Tuning an antibody against a DUF493 protein

The target is a DUF493 domain-containing protein from Desulfovibrionaceae: MLTDQALESLRKKLEECHEWPCRYMFKFIVPQEQSHQLCAVLDMMPACERASSSGKYVSITIEEKMSSPDEVVMIYQKASTVPGVLAL

The starting binder is an antibody Fv: VH: EVQLVESGGGLVQPGGSLRLSCAASGFDFDYSFMHWVRQAPGKGLEWVASITIYIDLASYADSVKGRFTISADTSKNTAYLQMNSLRAEDTAVYYCARFSFSIDSDDDNELFDYWGQGTLVTVSS VL: DIQMTQSPSSLSASVGDRVTITCRASQSVNYGWLAWYQQKPGKAPKLLIYSASTLASGVPSRFSGSRSGTDFTLTISSLQPEDFATYYCQQSHFFNILTFGQGTKVELK

Co-folded model of the target and the binder:
């Protein structure tokens, strides 16, 4: 699960490396049966979904305009509640 | 062809420092994640650190937090493990590993483990 | 904190025996990221099973994986001399945090 230290490190890098607002690209890999749950939890439409060759995993790309580092961090926090989601 | 080559192991005194390298080829390094996994003599596998390269975010096992730093240099396709304040219990073979999550619709590389051959770190006075 | 507890820590068996190794998660995990590895002395680990029950390429069919709740099982239906090794379960988590079981050493009698 995400730690406060990992999230704070991410926030600092986002502040240093991006100008806000910006279009941010999230990439996740999720077991196939959890893919709709991820999109529902985030309340976002994927720009791209791609199944793995076996069909057991789905890559989900979400590209959205983000207003601040805090907004990006919140999306990662929400995503982390979905069982089996990995961030890329 | 995917290859991972570790280097930088050796003998070091307690309290010393060592930097391990993992040179990677044959995959898209920028959109990857890399791991360091160690194995002390006669012991099991222990996860040490991981880096999600795209977002430059590192995660660490509690046993190494504050002492070890994982990083990546995308211009050299190389991951690093900086080990400071080394202790005898850090003696182990250190593997770099990549667990592939190929998403290319045309490839059958869905989930492959790629491991280097390991580099030995010995921390002894 | 999710912990993976393997049992037994070691076992001795004869060629032809059915061998069962269990890995228990301390809480519910997604089986899609549960893997089993084989490691022979002096070698890097090798993937056997991923997604709890899917055989990796080139792995003999005598290996199988299954799940019941938080219990995951690796089975070798008929042990062969080359199966002397240590076996690990492994779970992946968000931001690629890994958890390994403690390992099970399989020794041939």
């Amino acid at each position: 699960m995400l730690t406060d230290q990992a999230l704070e490190s991410l926030r600092k890098k986002l502040e240093e490396c991006h100008e806000w607002p910006c279009r941010y690209m999230f990439k996740f890999i999720v077991p196939q049966e959890q893919s709709h749950q991820l999109c529902a939890v985030l309340d976002m439409m994927p720009a791209c979904e791609r199944a793995s060759s076996s069909g057991k995993y789905v890559s989900i790309t979400i590209e959205e305009k983000m207003s601040s580092p805090d907004e990006v961090v919140m999306i990662y926090q929400k995503a982390s509640t979905v069982p089996g989601v990995l961030a890329l | 062809e995917v290859q991972l080559v570790e280097s930088g192991g050796g003998l070091v005194q307690p309290g010393g420092s060592l930097r391990l390298s993992c040179a990677a080829s044959g995959f898209d390094f920028d959109y990857s994640f890399m791991h360091w996994v160690r194995q002390a003599p006669g012991k099991g596998l222990e996860w040490v650190a991981s880096i999600t390269i795209y977002i430059d975010l590192a995660s660490y096992a509690d046993s190494v937090k504050g002492r070890f730093t994982i990083s990546a240099d995308t211009s050299k396709n190389t991951a690093y493990l900086q080990m400071n304040s080394l202790r005898a219990e850090d003696t182990a073979v250190y593997y770099c590993a990549r667990f592939s999550f190929s998403i290319d619709s045309d490839d059958d590389n869905e989930l492959f483990d790629y491991w280097g051959q390991g580099t030995l770190v010995t921390v002894s006075s | 904190d999710i912990q993976m507890t393997q049992s037994p820590s070691s076992l001795s068996a004869s060629v032809g025996d059915r061998v069962t190794i269990t890995c228990r998660a301390s809480q519910s995990v997604n089986y899609g990221w549960l893997a089993w590895y084989q490691q022979k002395p002096g070698k890097a680990p090798k993937l056997l099973i991923y997604s709890a029950s899917t055989l990796a390429s080139g792995v003999p069919s005598r290996f199988s994986g299954s799940r019941s709740g938080t219990d995951f099982t690796l089975t070798i239906s008929s042990l062969q001399p080359e199966d002397f090794a240590t076996y690990y379960c492994q779970q992946s988590h968000f931001f690629n945090i890994l958890t390994f079981g403690q390992g099970t050493k399989v020794e041939l009698k």

Numbering is sequential along each chain; binder residues carry VH or VL, and all others are the target's. The site combines a hydrophobic patch around Ile29, Leu86 and Leu88 with a polar loop, Ser52 to Lys56, leading into Tyr57. Every structure and outcome here is computed, with nothing measured. Each mutant is built on the best design so far, the template.

The backbone of VL Gly32 hydrogen-bonds to Tyr57. True or false: arginine in its place weakens predicted binding? False, binding strengthens, and this becomes the template. Arginine keeps that bond, lies against Pro31, Lys56 and Tyr57, and forms a salt bridge with Glu33, apparently outweighing the like charge of Lys56.

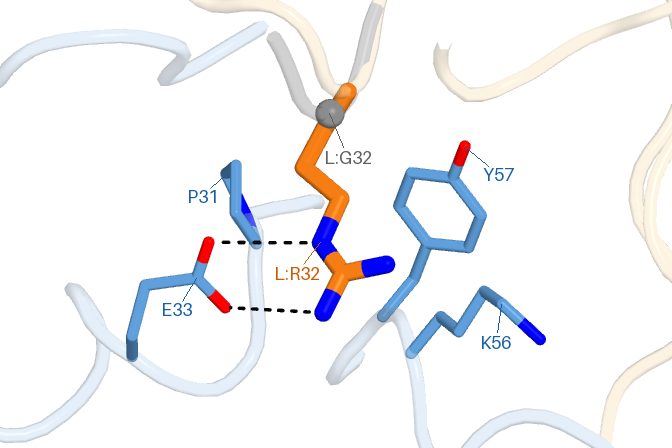
VL Gly32 (gray) becomes arginine (orange) beside target Pro31, Glu33, Lys56 and Tyr57 (blue). Dashes in these pictures mark polar contacts in a single prediction; the text follows the consensus of the predictions, so the two can differ.

VL Trp33 touches Ile29, Tyr57 and Leu86 and hydrogen-bonds to the Gly84 backbone. True or false: a glycine mutant binds less tightly than the template? True, predicted binding is far weaker. No reliable pose emerges, which suggests the large ring is an anchor.

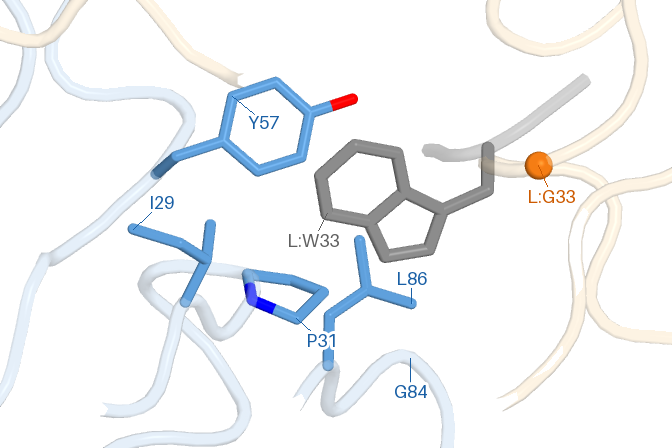
Glycine replaces VL Trp33 near Ile29, Tyr57, Gly84 and Leu86.

Take methionine in place of VH Phe33, which touches Leu88, and glutamine in place of VL Arg32, the partner of Glu33. Would this bind better or worse? Worse, by prediction. Methionine still meets Leu88, while glutamine loses the salt bridge and some packing, the likelier cause.

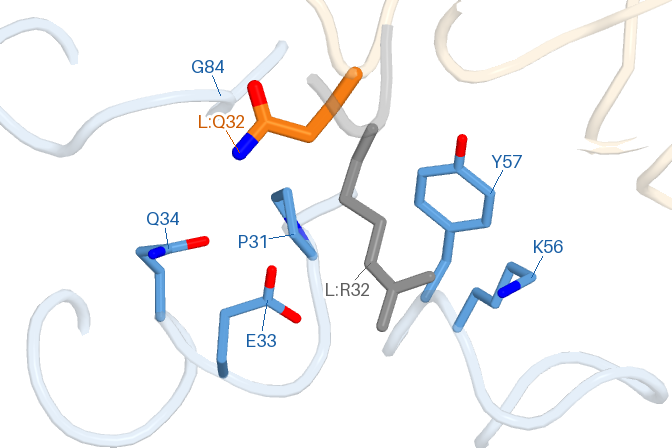
Glutamine replaces VL Arg32 near Pro31, Glu33, Lys56 and Tyr57.

VH Asp56 forms a salt bridge with Lys13, and VL Tyr31 grazes Glu33. True or false: alanine and arginine in their respective places weaken binding? True, in the model. Arginine only grazes Glu33 too, so probably nothing repays the lost bridge.

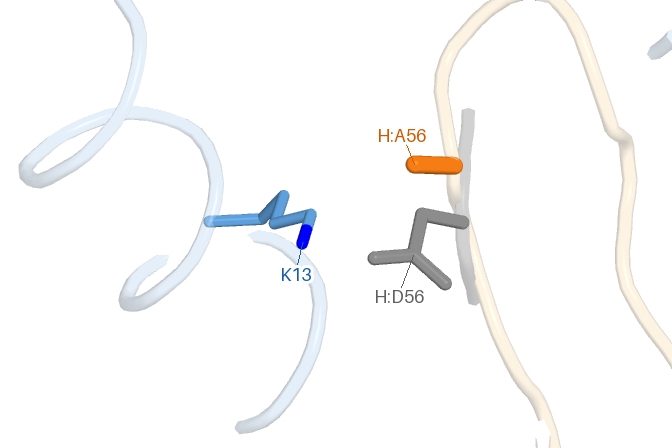
Alanine replaces VH Asp56 near Lys13.

Consider phenylalanine in place of VH Asp104, glutamate in place of VH Asp107 and arginine in place of VL Asn30. The aspartates skim Arg50 and Ser53 respectively; the asparagine touches Gly84 and bonds to the Pro83 backbone. True or false: this mutant binds less tightly? True, far less by prediction. Its pose is too uncertain to reveal why.

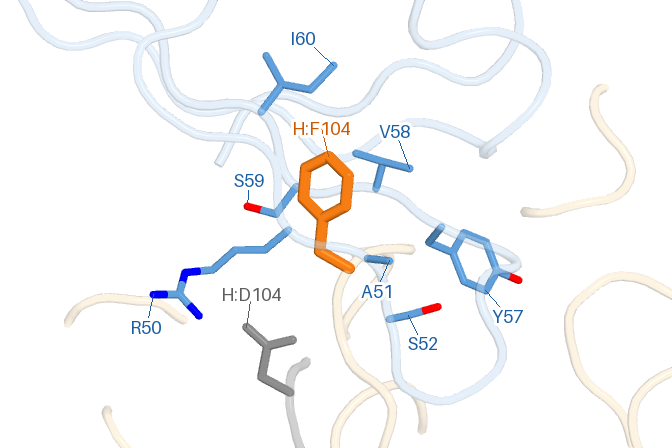
Phenylalanine replaces VH Asp104, overlaid on the earlier pose near Arg50, Ser52 and Ser59.

Now put isoleucine in place of VH Ala58, which has no stable contact, and phenylalanine in place of VH Ile103, which touches Arg50. Better or worse? Predicted binding is better, and both mutations enter the template. The ring spreads across Ile29, Arg50, Ala51, Ser52, Val58 and Ser59. Since VH Ile58 makes no stable contact, this wider packing is the likely, though unisolated, cause.

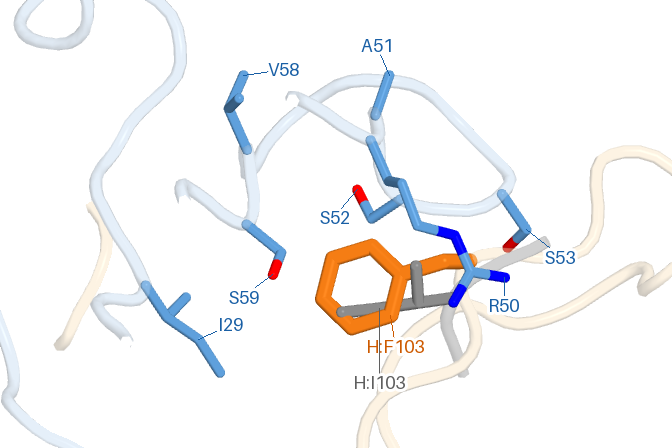
Phenylalanine replaces VH Ile103 near Ile29, Arg50, Ser52 and Ser59.

True or false: serine in place of that broadly packed VH Phe103, with leucine in place of VH Asp104, which brushes Ser53, weakens binding? True, and the predicted loss is large. Neither newcomer holds a contact, and VH Glu110 loses Ser52 and its packing against Lys56, so the ring may help seat the whole CDR-H3 loop.

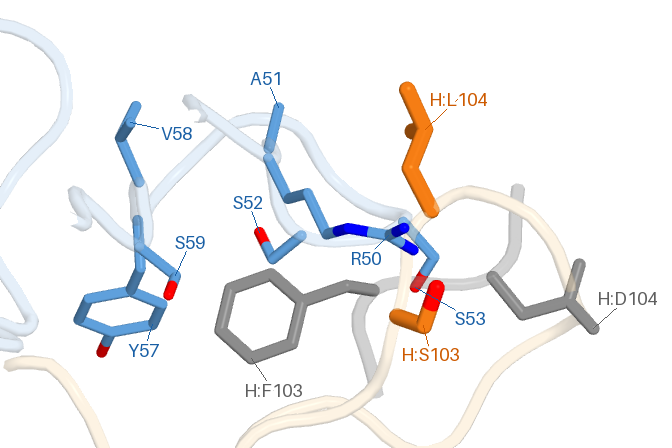
Serine and leucine replace VH Phe103 and VH Asp104 near Arg50, Ser52 and Ser53.

VH Asp56 rests against Lys13, and VL Asn30 against Gly84. True or false: a mutant with serine at both binds less tightly? False; computed binding is roughly equal, and the template stays. The VH serine still meets Lys13, while the VL serine skims Pro31 and Gly84.

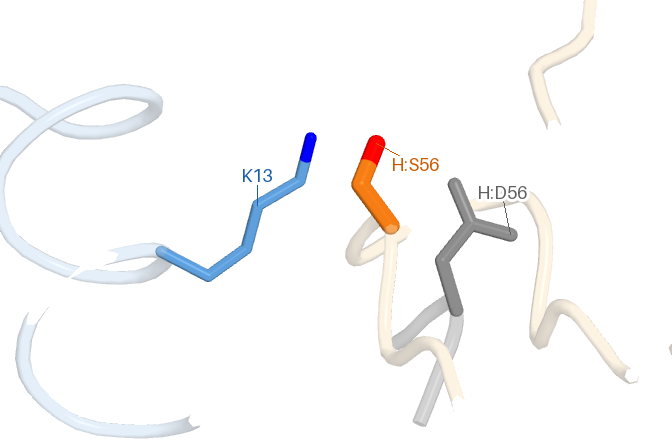
Serine replaces VH Asp56 near Lys13.

VH Ser100, in CDR-H3, has no lasting target contact. Would asparagine there bind better or worse? Worse, the model predicts. Asparagine makes no lasting contact either, and VH Asp104 even gains a salt bridge with Arg50, so the contacts leave this unexplained.

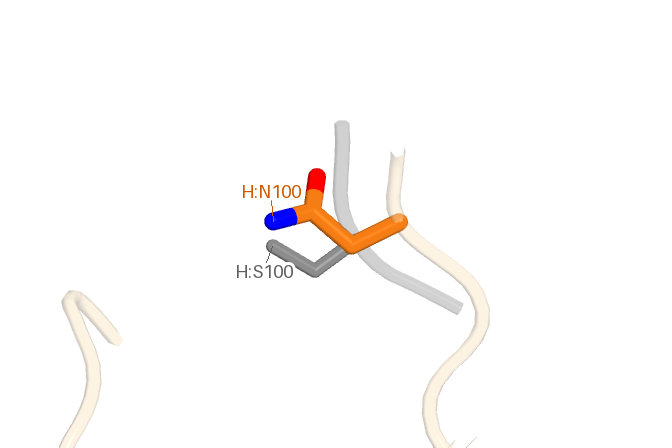
Asparagine replaces VH Ser100, with the old binder overlaid on the new pose and no target residue nearby.

VH Glu110 hydrogen-bonds along the polar loop and pairs with Lys56, which VL Thr54 also touches. True or false: tyrosine in place of VH Glu110 and glutamate in place of VL Thr54 weaken binding? True, predicted binding falls sharply. Tyrosine finds no steady partner, and a new bridge from VL Glu54 to Lys56 seemingly cannot replace the lost network.

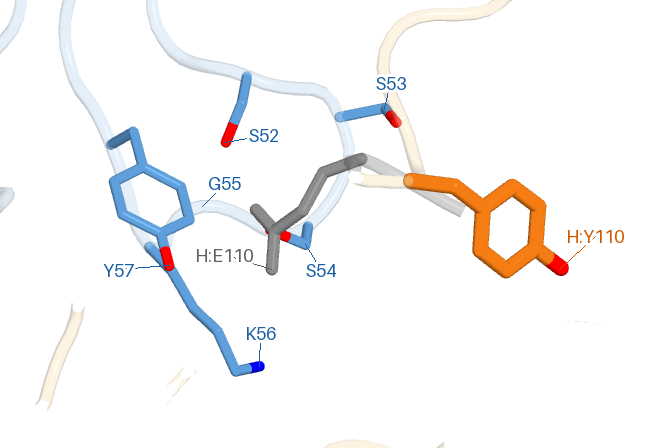
Tyrosine replaces VH Glu110 beside Ser52 through Tyr57.

Try threonine in place of VH Phe103, which covers Ile29 and Arg50, and tyrosine in place of VL Phe95, currently without a stable contact. True or false: this mutant binds less tightly? True, much less in the model. There is no dependable pose, though losing the VH ring is a plausible cause.

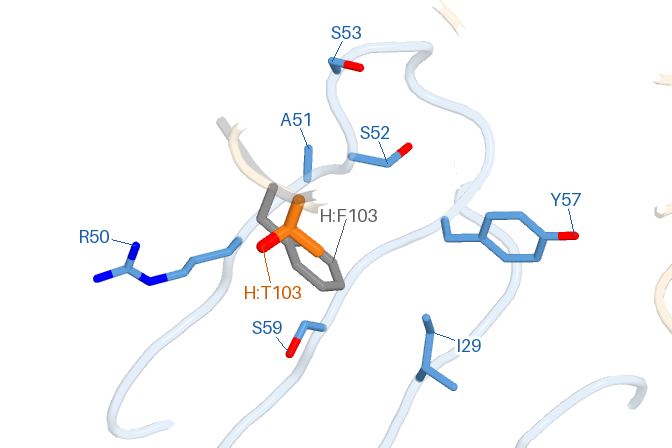
Threonine replaces VH Phe103 near Ile29, Arg50 and Ser59.

Would serine in place of VH Asp56, against Lys13, bind better or worse on its own? Worse, by prediction. This time serine loses Lys13, and VH Glu110 loses its packing against Ser54. The earlier double mutant kept the lysine contact, which may explain the difference.

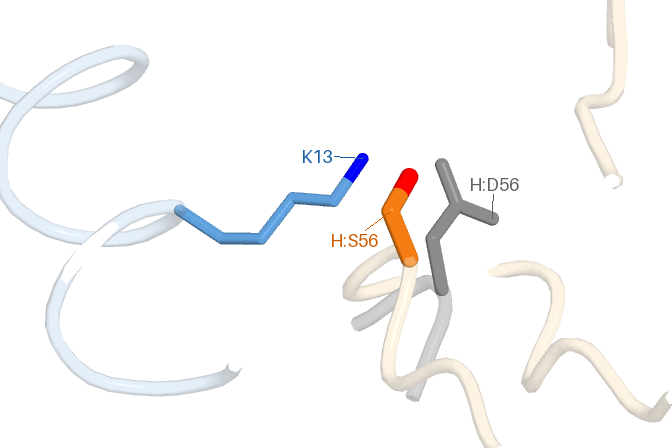
Serine replaces VH Asp56 beside Lys13.

VH Leu57 brushes Leu10, and VL His93 lies against Met1. True or false: aspartate and phenylalanine in their respective places weaken binding? True, the computed drop is large, and the pose is uncertain. A charge beside hydrophobic Leu10 may be costly, but either mutation could be responsible.

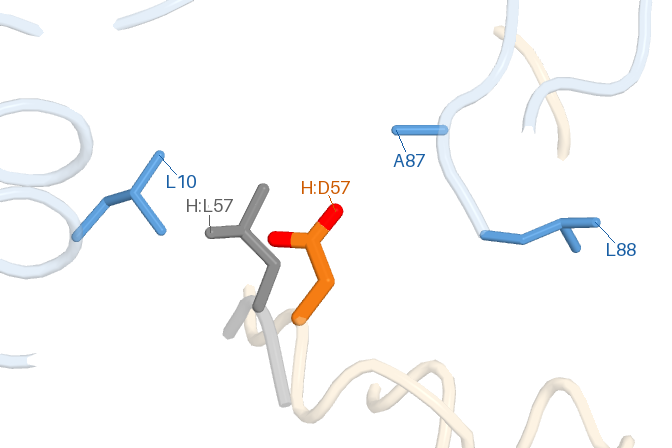
Aspartate replaces VH Leu57, overlaid on the earlier pose near Leu10, Ala87 and Leu88.

Take serine in place of VH Tyr54, which touches Leu88, aspartate in place of the loop-binding VH Glu110, and glutamine in place of VL Asn96, which lacks a steady contact. True or false: this mutant binds less tightly? False; it is predicted to bind more tightly, and all three enter the template. Aspartate gives up the Lys56 bridge but hydrogen-bonds from Ser52 through Gly55, while VH Ser102 and VH Asp104 gain bonds to Ser53. The shorter acid may draw the loops together, though no mutant isolates it.

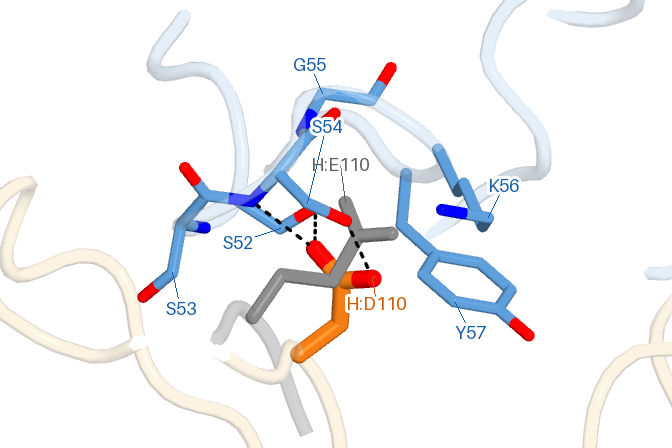
Aspartate replaces VH Glu110 beside Ser52 through Tyr57.

VH Phe103 now covers Ile29, Arg50, Ala51, Ser52 and Ser59. Would glutamine there bind better or worse? Predicted binding is worse. Glutamine hydrogen-bonds to Ser59 and the Arg50 backbone but packs only against Arg50, suggesting that coverage matters more here than polar bonds.

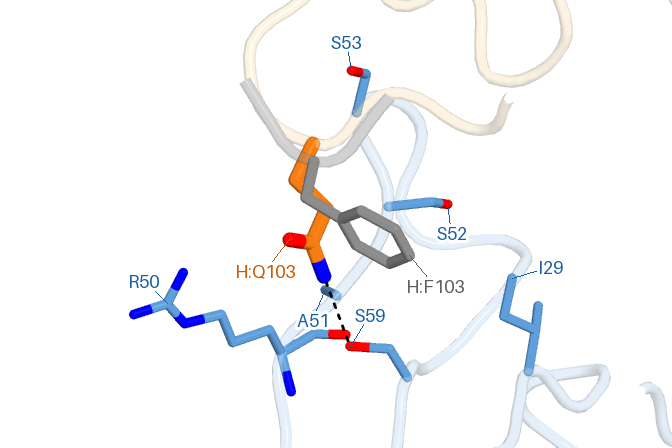
Glutamine replaces VH Phe103 near Ile29, Arg50 and Ser59.

VH Thr52 touches Leu88; VH Phe101 meets Ile29, Tyr57 and Leu86; VL Ser51 grazes Lys56 and Tyr57. True or false: valine in place of the first and glycine in place of the others weaken binding? True, greatly, in the model. Valine keeps Leu88, but both glycines scarcely reach the target. Uncovering the hydrophobic patch probably costs most.

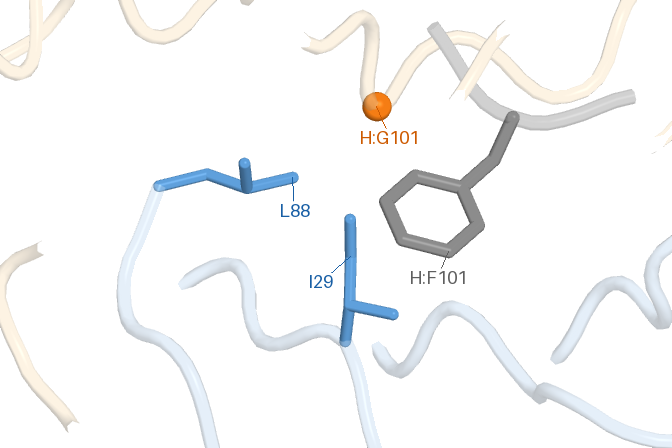
Glycine replaces VH Phe101 near Ile29 and Leu88, with the old binder overlaid on the new pose.

Consider tyrosine in place of VH Phe101 and leucine in place of VH Phe103, both on Ile29, plus glutamate in place of VL Asn30, on Gly84. True or false: this mutant binds less tightly? True, by prediction. Tyrosine preserves the old contacts and glutamate adds Pro83, but leucine reaches only Ser52 and Ser59, which may account for the loss.

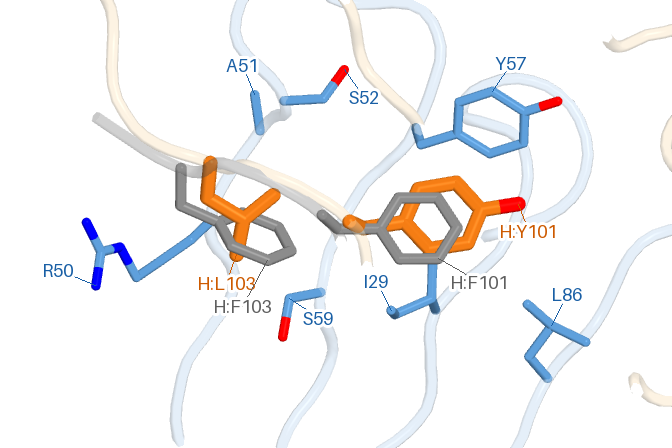
Leucine replaces VH Phe103 and tyrosine replaces VH Phe101 near Ile29, Ser52, Ser59 and Leu86.

Put leucine in place of VH Tyr31, which grazes Leu88, isoleucine in place of VH Thr52, which rests on it, and asparagine in place of the loop-binding VH Asp110. Better or worse? Far worse, the model predicts. Leucine has no stable contact and isoleucine only skims Ala87. Asparagine meets Lys56 and Tyr57 but loses the bonds from Ser52 through Gly55, hinting that this loop prefers a carboxylate.

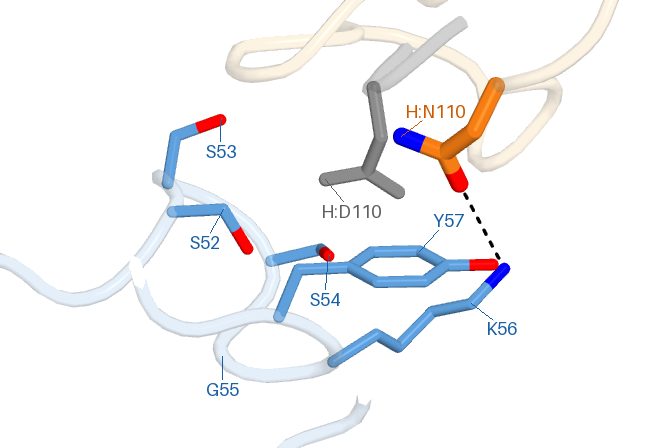
Asparagine replaces VH Asp110 beside Ser52 through Tyr57.

The best design, predicted to bind far better than the start, carries VH Ser54, VH Ile58, VH Phe103, VH Asp110, VL Arg32 and VL Gln96: VH: EVQLVESGGGLVQPGGSLRLSCAASGFDFDYSFMHWVRQAPGKGLEWVASITISIDLISYADSVKGRFTISADTSKNTAYLQMNSLRAEDTAVYYCARFSFSFDSDDDNDLFDYWGQGTLVTVSS VL: DIQMTQSPSSLSASVGDRVTITCRASQSVNYRWLAWYQQKPGKAPKLLIYSASTLASGVPSRFSGSRSGTDFTLTISSLQPEDFATYYCQQSHFFQILTFGQGTKVELK

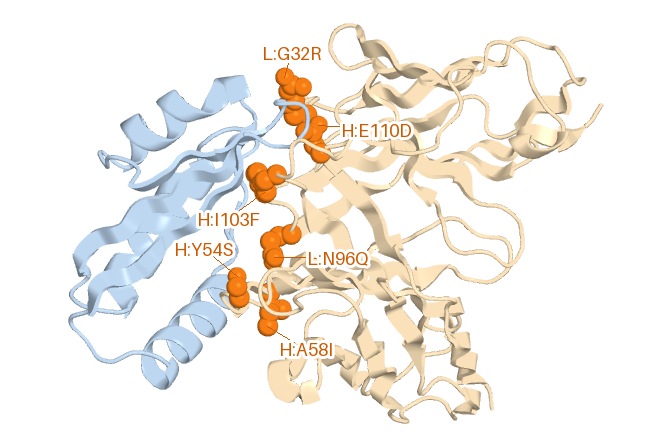
The final complex shows the target in pale blue, the binder in pale orange and the mutated side chains as orange spheres.

The predictions favor aromatic rings over the surface around Ile29, Tyr57 and Leu86: VL Trp33 and VH Phe101, with VH Phe103 extending toward Arg50 and Ser59. They favor an acid at VH 110, aspartate in the best design, to accept hydrogen bonds from the serine-rich loop, along with arginine at VL 32 facing Glu33 and aspartate at VH 56 beside Lys13. They disfavor swapping those rings for smaller side chains or neutralizing those charges and, less certainly, placing a charge at VH 57. A new salt bridge or hydrogen bond elsewhere should not be expected to repay the loss of an anchor.